The target is a GAF domain-containing protein from Lactobacillaceae, and the sequence used here may represent just one domain of it. Its binding site combines a largely hydrophobic helix face, a neighbouring strand with backbone available for hydrogen bonding, and a rim of charged side chains.

Target sequence: MVTEEPSTIYDYQKLVNRVYHHSDFEFVGIALQAELYPYPIKWCFVAGNRNERFRKITLRRGFGIAGLVLRTGKPFYSNDLPKYTLSSAMYTPIAGAEALTAAAAIPLSSSTMGVVTGVLLAGYRDGKRQVSQESVKQLQGFIH

The starting design is a helical minibinder of 78 residues: MSEEEAKLLLFPKRFRRILRDIKRSKNPLGDLKFLIFFLKNSGLSKEEKRIVATLILGFFKDPEYEEIVEELVRVVRQ

Co-folded model of the target and the binder:
Amino acid sequence: MVTEEPSTIYDYQKLVNRVYHHSDFEFVGIALQAELYPYPIKWCFVAGNRNERFRKITLRRGFGIAGLVLRTGKPFYSNDLPKYTLSSAMYTPIAGAEALTAAAAIPLSSSTMGVVTGVLLAGYRDGKRQVSQESVKQLQGFIH
Amino acid sequence: MSEEEAKLLLFPKRFRRILRDIKRSKNPLGDLKFLIFFLKNSGLSKEEKRIVATLILGFFKDPEYEEIVEELVRVVRQ
């Protein structure tokens, strides 16, 4: 094989747009973890965002929803985001910035190494629609 | 060895690193509280939750963690 690039760079903006346009989620985003110490986590690709505050979010390694999905390799979902946004906003800053009441998140892996390198998150603002394990499966379907 | 079997063997080691980082953080109590919230809402298996609970109990023995430890026991039993 002539090229050994660590997988073709995944077109994350296309993925975020595809999820957003083929679902009823009101917000979709991808956070990526930097490869160099101290491995900060940033929201890099979004759709359905109502402002640009996501660009100012920097999470330390292992911190918040994105950090724990990255470190555990496990999906997450919650319908109780306002509880944490109001009392412990530092742990859920994307939910605060986008006024999310519910969200589901899954890990994104490099296809060549199986290493978790990012997080795909999608959510609702209206306080009525809820996420479940089915929302996690829905997101997983977009990356398989 | 399958990828799933390899992940199960490495999971306690990976989780010890999370706990070590929490213990060294500026707010171990708040970080641990959020970790428990995450565990309640994660895709961890029942066995993985049991392993995690055992590790947390071993790492956080001081009296200031007693209330959080009680919440952890409730989460694991679900």
């Amino acid at each position: 094989m002539v090229t050994e690039e660590p997988s073709t760079i995944y077109d994350y903006q296309k993925l975020v747009n595809r999820v957003y346009h083929h679902s009823d989620f009101e917000f979709v985003g991808i956070a990526l973890q930097a490869e160099l110490y101290p491995y900060p986590i940033k929201w890099c690709f979004v759709a359905g965002n109502r402002n640009e505050r996501f660009r100012k979010i920097t999470l330390r390694r292992g911190f918040g929803i994105a950090g724990l999905v990255l470190r555990t390799g496990k999906p997450f979902y919650s319908n109780d985001l306002p509880k944490y946004t109001l009392s412990s906003a530092m742990y859920t800053p994307i939910a605060g910035a986008e006024a999310l009441t519910a969200a589901a998140a899954i890990p994104l892996s490099s296809s060549t190494m199986g290493v978790v390198t990012g997080v795909l998150l999608a959510g609702y603002r209206d306080g009525k629609r809820q996420v479940s394990q089915e929302s996690v499966k829905q997101l997983q379907g977009f990356i398989h | 060895m399958s990828e799933e079997e390899a992940k199960l063997l490495l999971f306690p080691k990976r989780f010890r690193r999370i706990l070590r980082d929490i213990k060294r953080s500026k707010n171990p109590l708040g970080d641990l509280k959020f970790l428990i919230f995450f565990l309640k809402n994660s895709g961890l298996s029942k066995e993985e939750k049991r392993i995690v609970a055992t590790l947390i109990l071993g790492f956080f023995k001081d009296p200031e963690y007693e209330e959080i430890v009680e919440e952890l026991v409730r989460v694991v039993r679900q």

All structures and binding effects described here are computed with a model, not measured.

At the start, binder helix 2 lays Phe34, Phe37 and Phe38 across a target surface that includes Ile65, Leu68, Val69, Phe76 and Tyr91. Around them, binder Asp21, Asp31 and Glu48 form salt bridges with target Arg71, Arg60 and Lys74, respectively. Each round mutates the parent, meaning the best design so far.

## Round 1: I18V

Binder Ile18, in helix 1, rests against target Leu68 and Arg71. It seems from the prediction that I18V, when placed in the parent, is favorable to binding, and it is carried forward.

Val18 keeps both contacts, and binder Arg17 now also leans on target Arg71. Valine is still hydrophobic but one carbon smaller, which may let the helix settle closer.

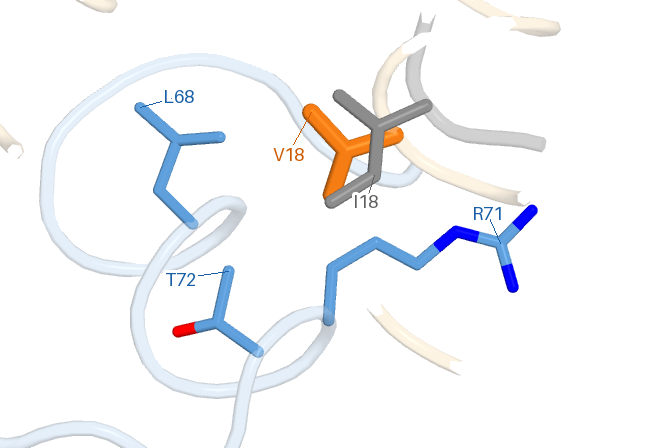
I18V beside target Leu68, Arg71 and Thr72, with the old side chain gray, the new one orange and target residues blue. Here and below, any dashes link polar atoms that lie close in one sampled model; the text follows the consensus of the predictions, so the two can differ.

## Round 2: E3K/F38M

Binder Glu3, in helix 1, hydrogen-bonds to target Ser109, while Phe38 sits on target Leu68, Val69 and Phe76. The predicted interface for E3K/F38M is likely far worse than the parent's.

The model cannot place this variant with confidence. Flexible methionine may fill the hydrophobic patch less well than a flat ring, though the charge reversal could also contribute.

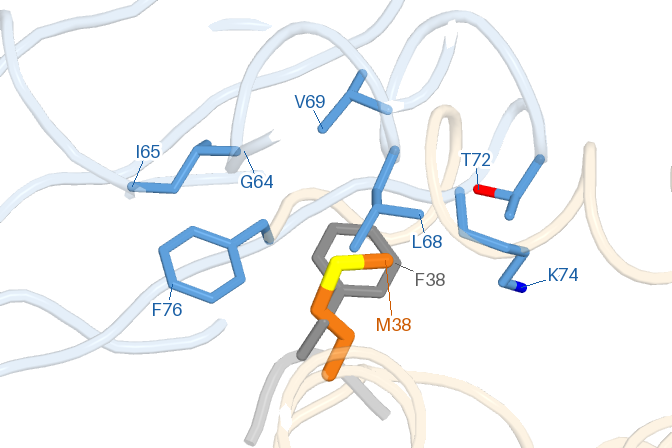
F38M laid onto the parent's pose, near target Leu68, Val69 and Phe76.

## Round 3: R14E/F38L

Binder Arg14, in helix 1, touches target Thr72 and hydrogen-bonds to the backbone of target Gly114; Phe38 covers the patch just described. Under R14E/F38L, the interface is expected to become much weaker.

No reliable pose emerges. Leucine preserves hydrophobicity without the ring's breadth, and glutamate cannot donate arginine's hydrogen bond, so either loss could be responsible.

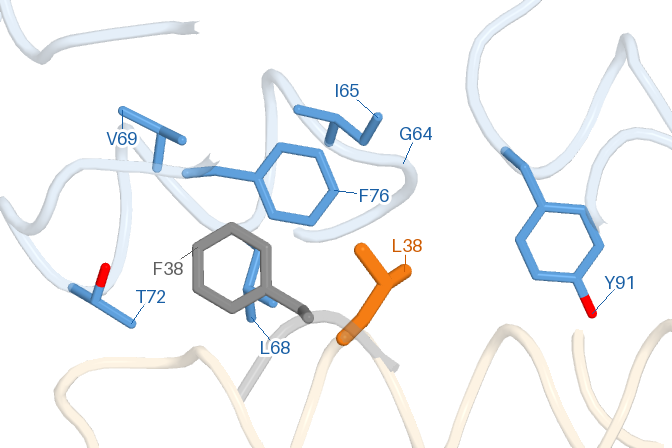
F38L among target Leu68, Val69 and Phe76.

## Round 4: M1I/V18E

Binder Met1, at the chain's tip, only grazes target Met113, whereas Val18 lies against target Leu68 and Arg71. As far as predicted binding goes, M1I/V18E is strongly detrimental.

The binder's placement becomes uncertain. Although glutamate might seem a natural partner for target Arg71, burying its charge against Leu68 is probably costly. That mutation is not tested alone.

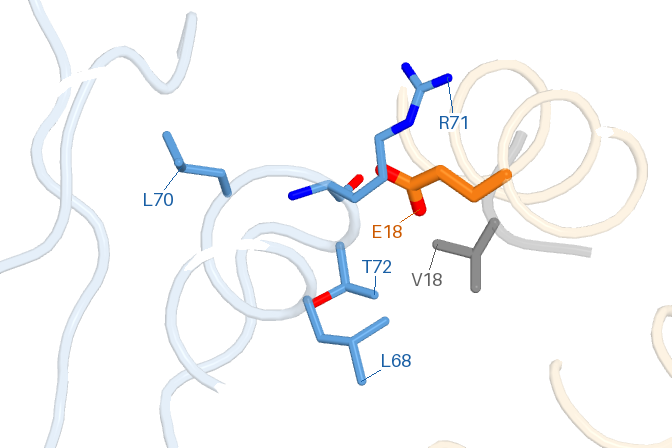
V18E superimposed on the parent's pose, beside target Leu68 and Arg71.

## Round 5: F11L/F34W

Binder Phe11, in helix 1, contacts target Lys74, and Phe34 nestles among target Gly64, Ile65, Leu68, Tyr91 and Thr92. In the model, F11L/F34W seems highly unfavorable to binding.

There is no trustworthy pose to inspect. Target Gly64, lacking a side chain, may leave a hollow that fits phenylalanine but not tryptophan, although losing the ring at binder position 11 may matter too.

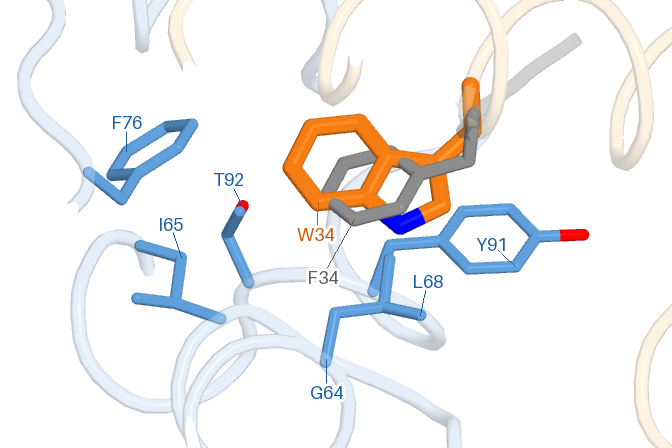
F34W with target Gly64, Leu68, Tyr91 and Thr92.

## Round 6: N41R

Binder Asn41, in helix 2, touches target Phe76, Tyr77 and Ser78, and its backbone hydrogen-bonds to that of Tyr77. The computed interface for N41R is likely much poorer than the parent's.

The model finds no convincing arrangement, so contacts cannot explain the result. This particular parent may have trouble accommodating the longer, charged side chain.

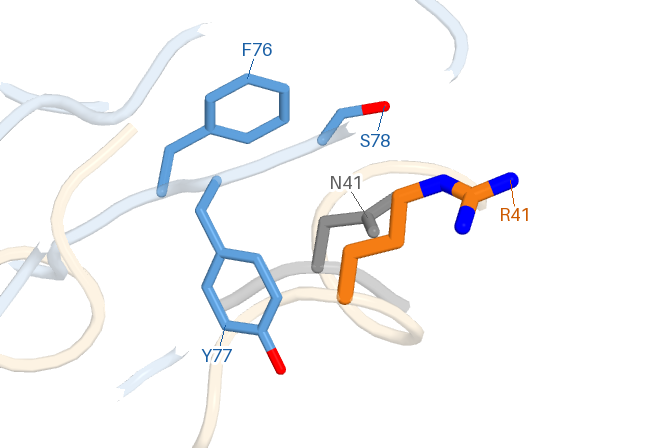
N41R laid onto the parent's pose, alongside target Phe76, Tyr77 and Ser78.

## Round 7: F37W/I56L

In the parent, binder Phe37 meets target Phe76 and Ser78, while Ile56 in helix 3 has no persistent target contact. Under F37W/I56L, the interface is predicted to become stronger, and both mutations are carried forward.

Trp37 keeps those partners, extends to target Ile65, Leu81 and Tyr84, and hydrogen-bonds to target Asp80. Its larger ring system and NH donor plausibly explain the gain. Binder Leu56 makes no lasting target contact, but an indirect contribution remains possible.

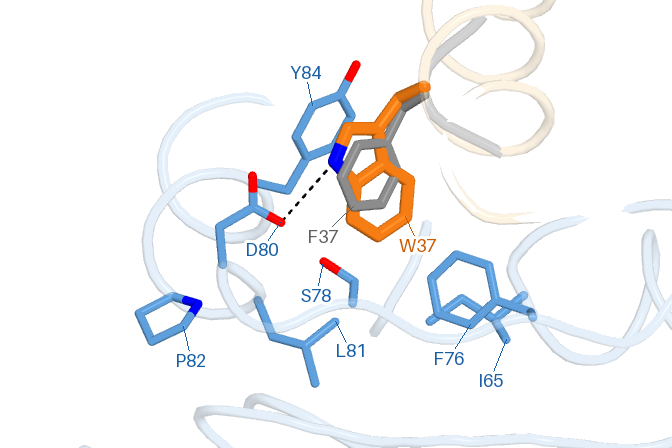
F37W among target Ile65, Phe76, Asp80, Leu81 and Tyr84.

## Round 8: N41R/L72A

Binder Asn41 still lies along target Phe76, Tyr77 and Ser78; binder Leu72, in helix 4, has no regular partner on the target. For predicted binding, N41R/L72A is beneficial, and the variant becomes the parent.

Arg41 retains the backbone bond to target Tyr77, rests on Phe76 and Ser78, and adds a salt bridge to Asp80. Binder Trp37 loses touch with target Ile65. The new charge pair is an attractive explanation, yet N41R fares badly in round 6. The difference presumably lies in Trp37, Leu56 or Ala72, with Trp37 a natural candidate because it sits one helical turn away.

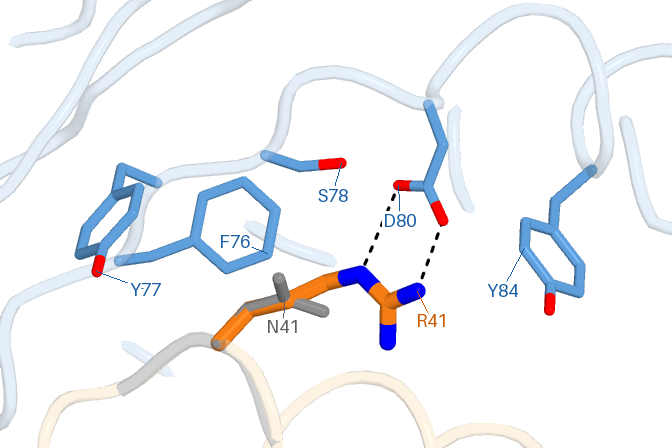
N41R near target Phe76, Tyr77, Ser78 and Asp80.

## Round 9: F34I

Binder Phe34 now contacts target Gly64, Leu68, Tyr91 and Thr92. Placed in the parent, F34I seems very unfavorable to modelled binding.

The variant has no dependable pose. This single mutation suggests that hydrophobicity is not enough here: short, branched isoleucine probably cannot span the surface that the ring covers.

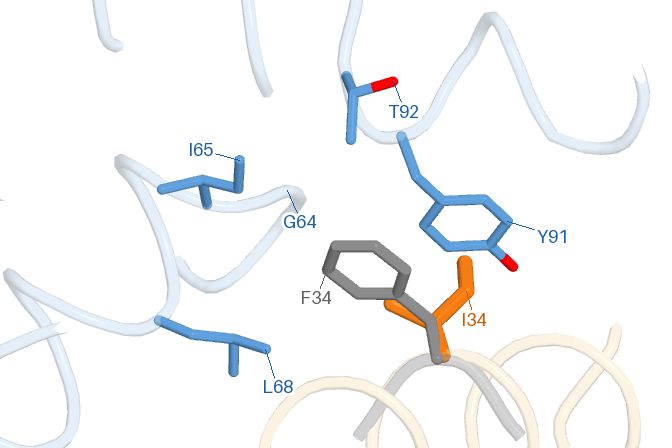
F34I overlaid on the parent's pose, with target Gly64, Leu68, Tyr91 and Thr92.

## Round 10: G43V

Binder Gly43, in the loop after helix 2, just brushes target Lys74. The predicted interface for G43V is likely about equal to the parent's, so the parent stays.

Val43 makes a backbone hydrogen bond with target Pro75 and touches Pro75, Tyr77 and Gln133, while binder Trp37 regains target Ile65. The added contacts bring no clear benefit, perhaps because valine strains a loop that suits glycine.

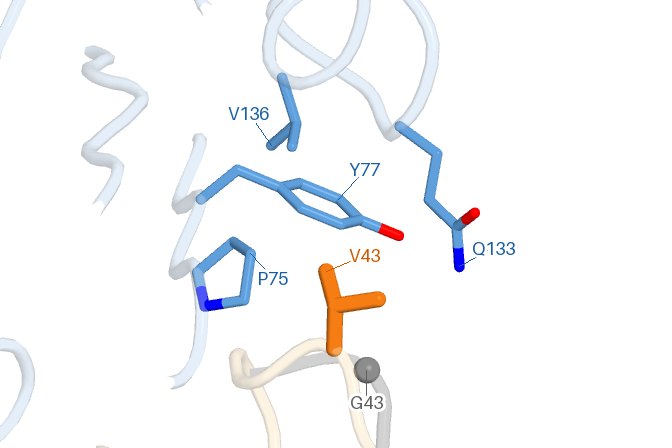
G43V beside target Pro75, Tyr77 and Gln133.

## Round 11: K7E

Binder Lys7, in helix 1, makes no sustained contact with the target. Under K7E, the modelled interface becomes far weaker.

Glu7 makes none either, but contacts along its helix change. The salt bridge from binder Asp21 to target Arg71 disappears, as does the contact of Phe11 with target Lys74. Binder Arg14 moves its hydrogen bond from the backbone of target Gly114 to that of Thr72, approaching the like charge of Lys74, and binder Phe15 meets Thr72. The charge reversal may therefore act indirectly, by shifting helix 1.

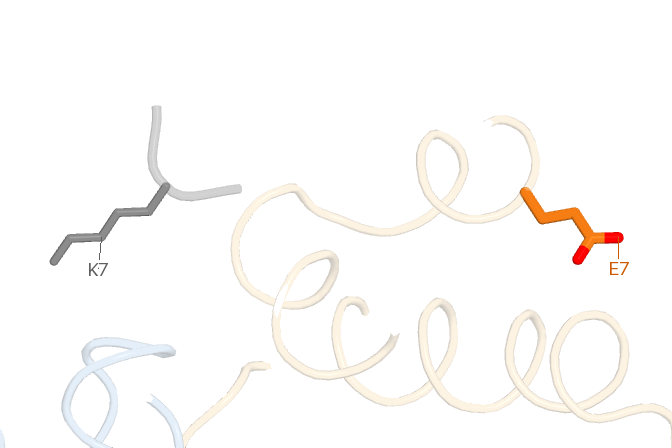
K7E with the old binder laid onto the new pose and no target residue near enough to draw.

## Round 12: R41E/S42D

Binder Arg41 lies along the target strand and pairs with Asp80, while the loop residue Ser42 skims target Lys74, Pro75 and Phe76. As far as binding goes, R41E/S42D is predicted to be severely detrimental.

No pose is well supported. Two new carboxylates probably turn attraction to target Asp80 into repulsion, though their separate effects are unknown.

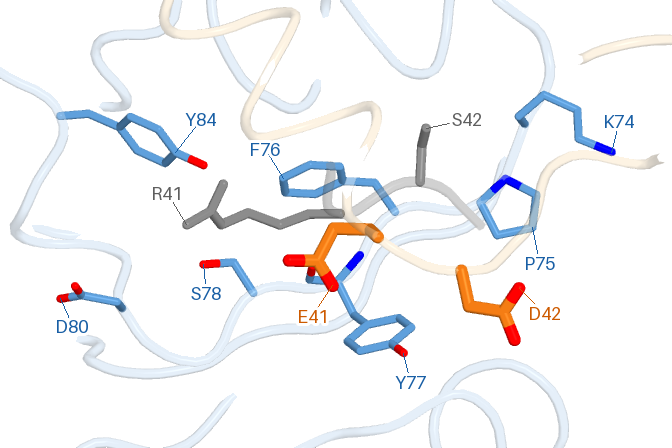
R41E/S42D near target Lys74, Phe76, Tyr77 and Asp80.

## Round 13: K7E/F11Y

Binder Lys7 has no stable target partner, and Phe11 rests on target Lys74. It seems that K7E/F11Y is markedly unfavorable to predicted binding.

Tyr11 keeps the Lys74 contact and Glu7 only grazes target Gly114, which explains little. K7E is the likelier cause, since it produces a large loss alone in this same parent.

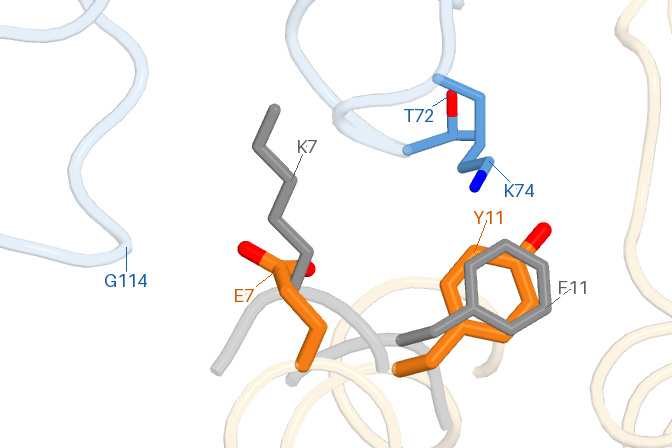
K7E/F11Y with target Thr72, Lys74 and Gly114.

## Round 14: G43V/L44I

In the binder loop, Gly43 lightly touches target Lys74 and Leu44 lies against it. The computed interface for G43V/L44I is likely worse than the parent's.

Val43 bonds to the backbone of target Pro75 and touches Pro75 and Tyr77. Ile44 still meets target Lys74, but binder Phe11 and Glu48 lose their packing there. Binder Arg14 trades its bond to target Gly114 for one to Thr72 and presses against the positive Lys74. Because G43V alone is about neutral, isoleucine's different branching probably drives the disturbance, alone or together with the valine.

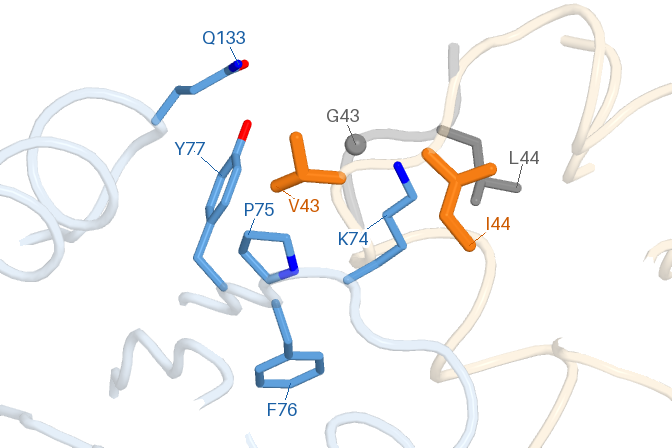
G43V/L44I beside target Lys74, Pro75 and Tyr77.

## Round 15: F11E/W37F

Binder Phe11 contacts target Lys74, and Trp37 covers target Phe76, Ser78, Leu81 and Tyr84. Under F11E/W37F, the interface is expected to weaken greatly.

The model cannot settle on a placement. This variant pairs binder Phe37 with Arg41, as in round 6, consistent with the arginine depending on tryptophan. Replacing the ring at position 11 with a charge could also account for the loss.

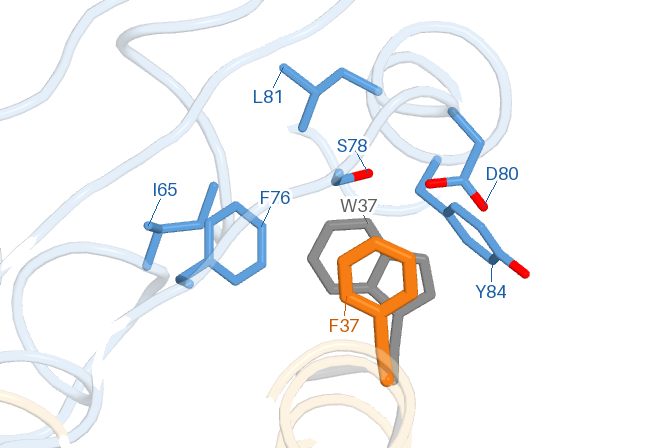
W37F laid onto the parent's pose, near target Phe76, Ser78, Leu81 and Tyr84.

## Round 16: R20E/G43V

Binder Arg20, in helix 1, has no consistent target contact, and Gly43 scarcely reaches target Lys74. For predicted binding, R20E/G43V is roughly neutral, and neither mutation is kept.

Val43 repeats its round 10 contacts with target Pro75, Tyr77 and Gln133, while Glu20 finds no steady partner. Position 20 appears to tolerate a charge reversal that a similarly uninvolved position, 7, does not.

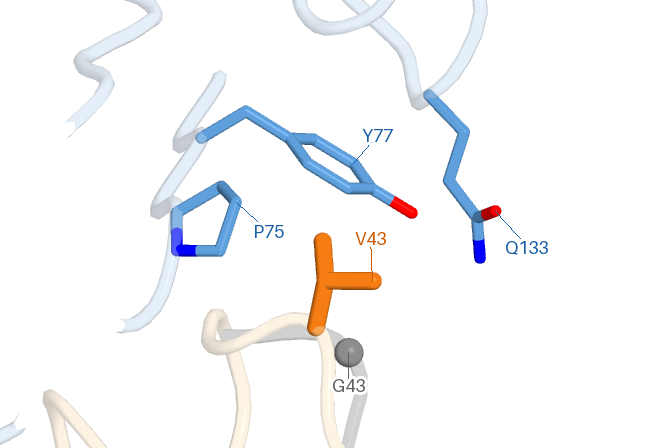
G43V with target Pro75, Tyr77 and Gln133.

## Round 17: F38P/R41H

Binder Phe38 sits on target Leu68, Val69 and Phe76, and Arg41 engages the target strand and Asp80. In the prediction, F38P/R41H seems deeply unfavorable to binding.

No credible pose results. Proline removes the ring and probably distorts helix 2, while the shorter, mostly neutral histidine is unlikely to keep the salt bridge. Either could contribute.

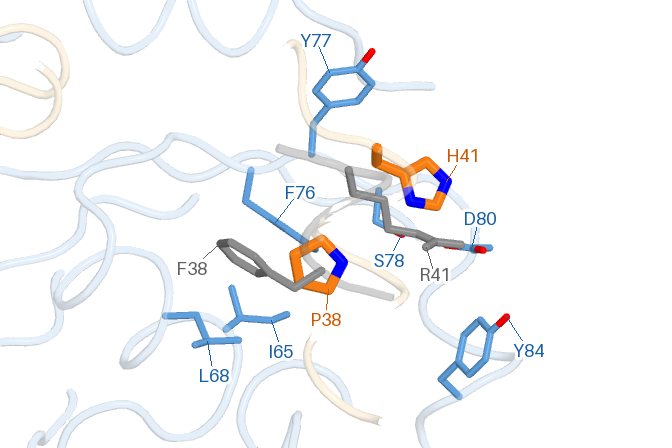
F38P/R41H superimposed on the parent's pose, with target Leu68, Phe76, Tyr77 and Asp80.

## Round 18: R17E/F34G

Binder Arg17 leans on target Arg71 despite their like charges, and Phe34 contacts target Gly64, Leu68, Tyr91 and Thr92. The predicted interface for R17E/F34G is likely far worse than the parent's.

The pose is again uncertain. Glycine leaves the ring's space empty and tends to loosen helices, which may overwhelm any benefit of placing glutamate near target Arg71.

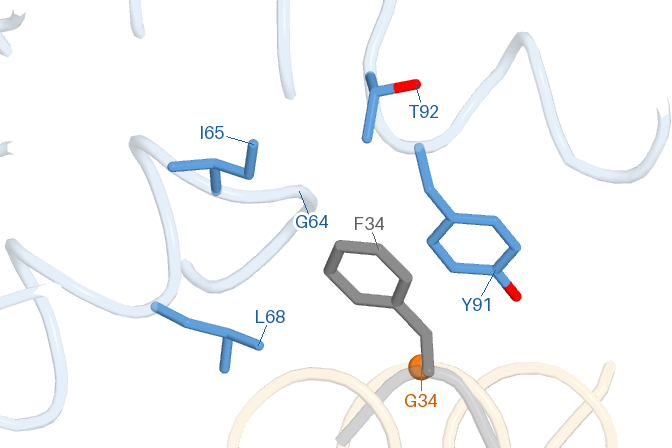
F34G overlaid on the parent's pose, among target Gly64, Leu68, Tyr91 and Thr92.

## The final design and what the target wants

The best design is the one from round 8. It carries I18V/F37W/N41R/I56L/L72A and is predicted to bind far better than the start.

Final sequence: MSEEEAKLLLFPKRFRRVLRDIKRSKNPLGDLKFLIWFLKRSGLSKEEKRIVATLLLGFFKDPEYEEIVEEAVRVVRQ

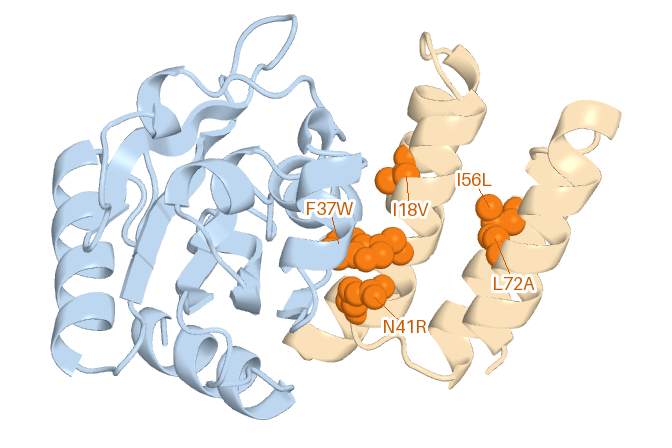
The final complex, with the target pale blue, the binder pale orange and side chains that differ from the start as orange spheres.

The predictions favor an aromatic face on binder helix 2: phenylalanine at 34 between target Leu68 and Tyr91, phenylalanine at 38 over Leu68, Val69 and Phe76, and tryptophan at 37 reaching Leu81 and Tyr84. Arginine at 41 joins a backbone bond to target Tyr77 with a salt bridge to Asp80, but is favored here only alongside binder Trp37, Leu56 and Ala72.

Around that core, the favored design has a small hydrophobic valine at 18, with Phe11 and Leu44 against target Lys74. It retains the acidic Asp21, Asp31 and Glu48 opposite the target's basic rim, although these three are never mutated.

The predictions argue against isoleucine at 34 and glutamate at 7. Less directly, since the evidence comes from paired mutations, they discourage other replacements of the helix 2 rings, acids at 18, 41 or 42, and isoleucine at 44. Extra contacts from valine at 43 bring no clear predicted gain.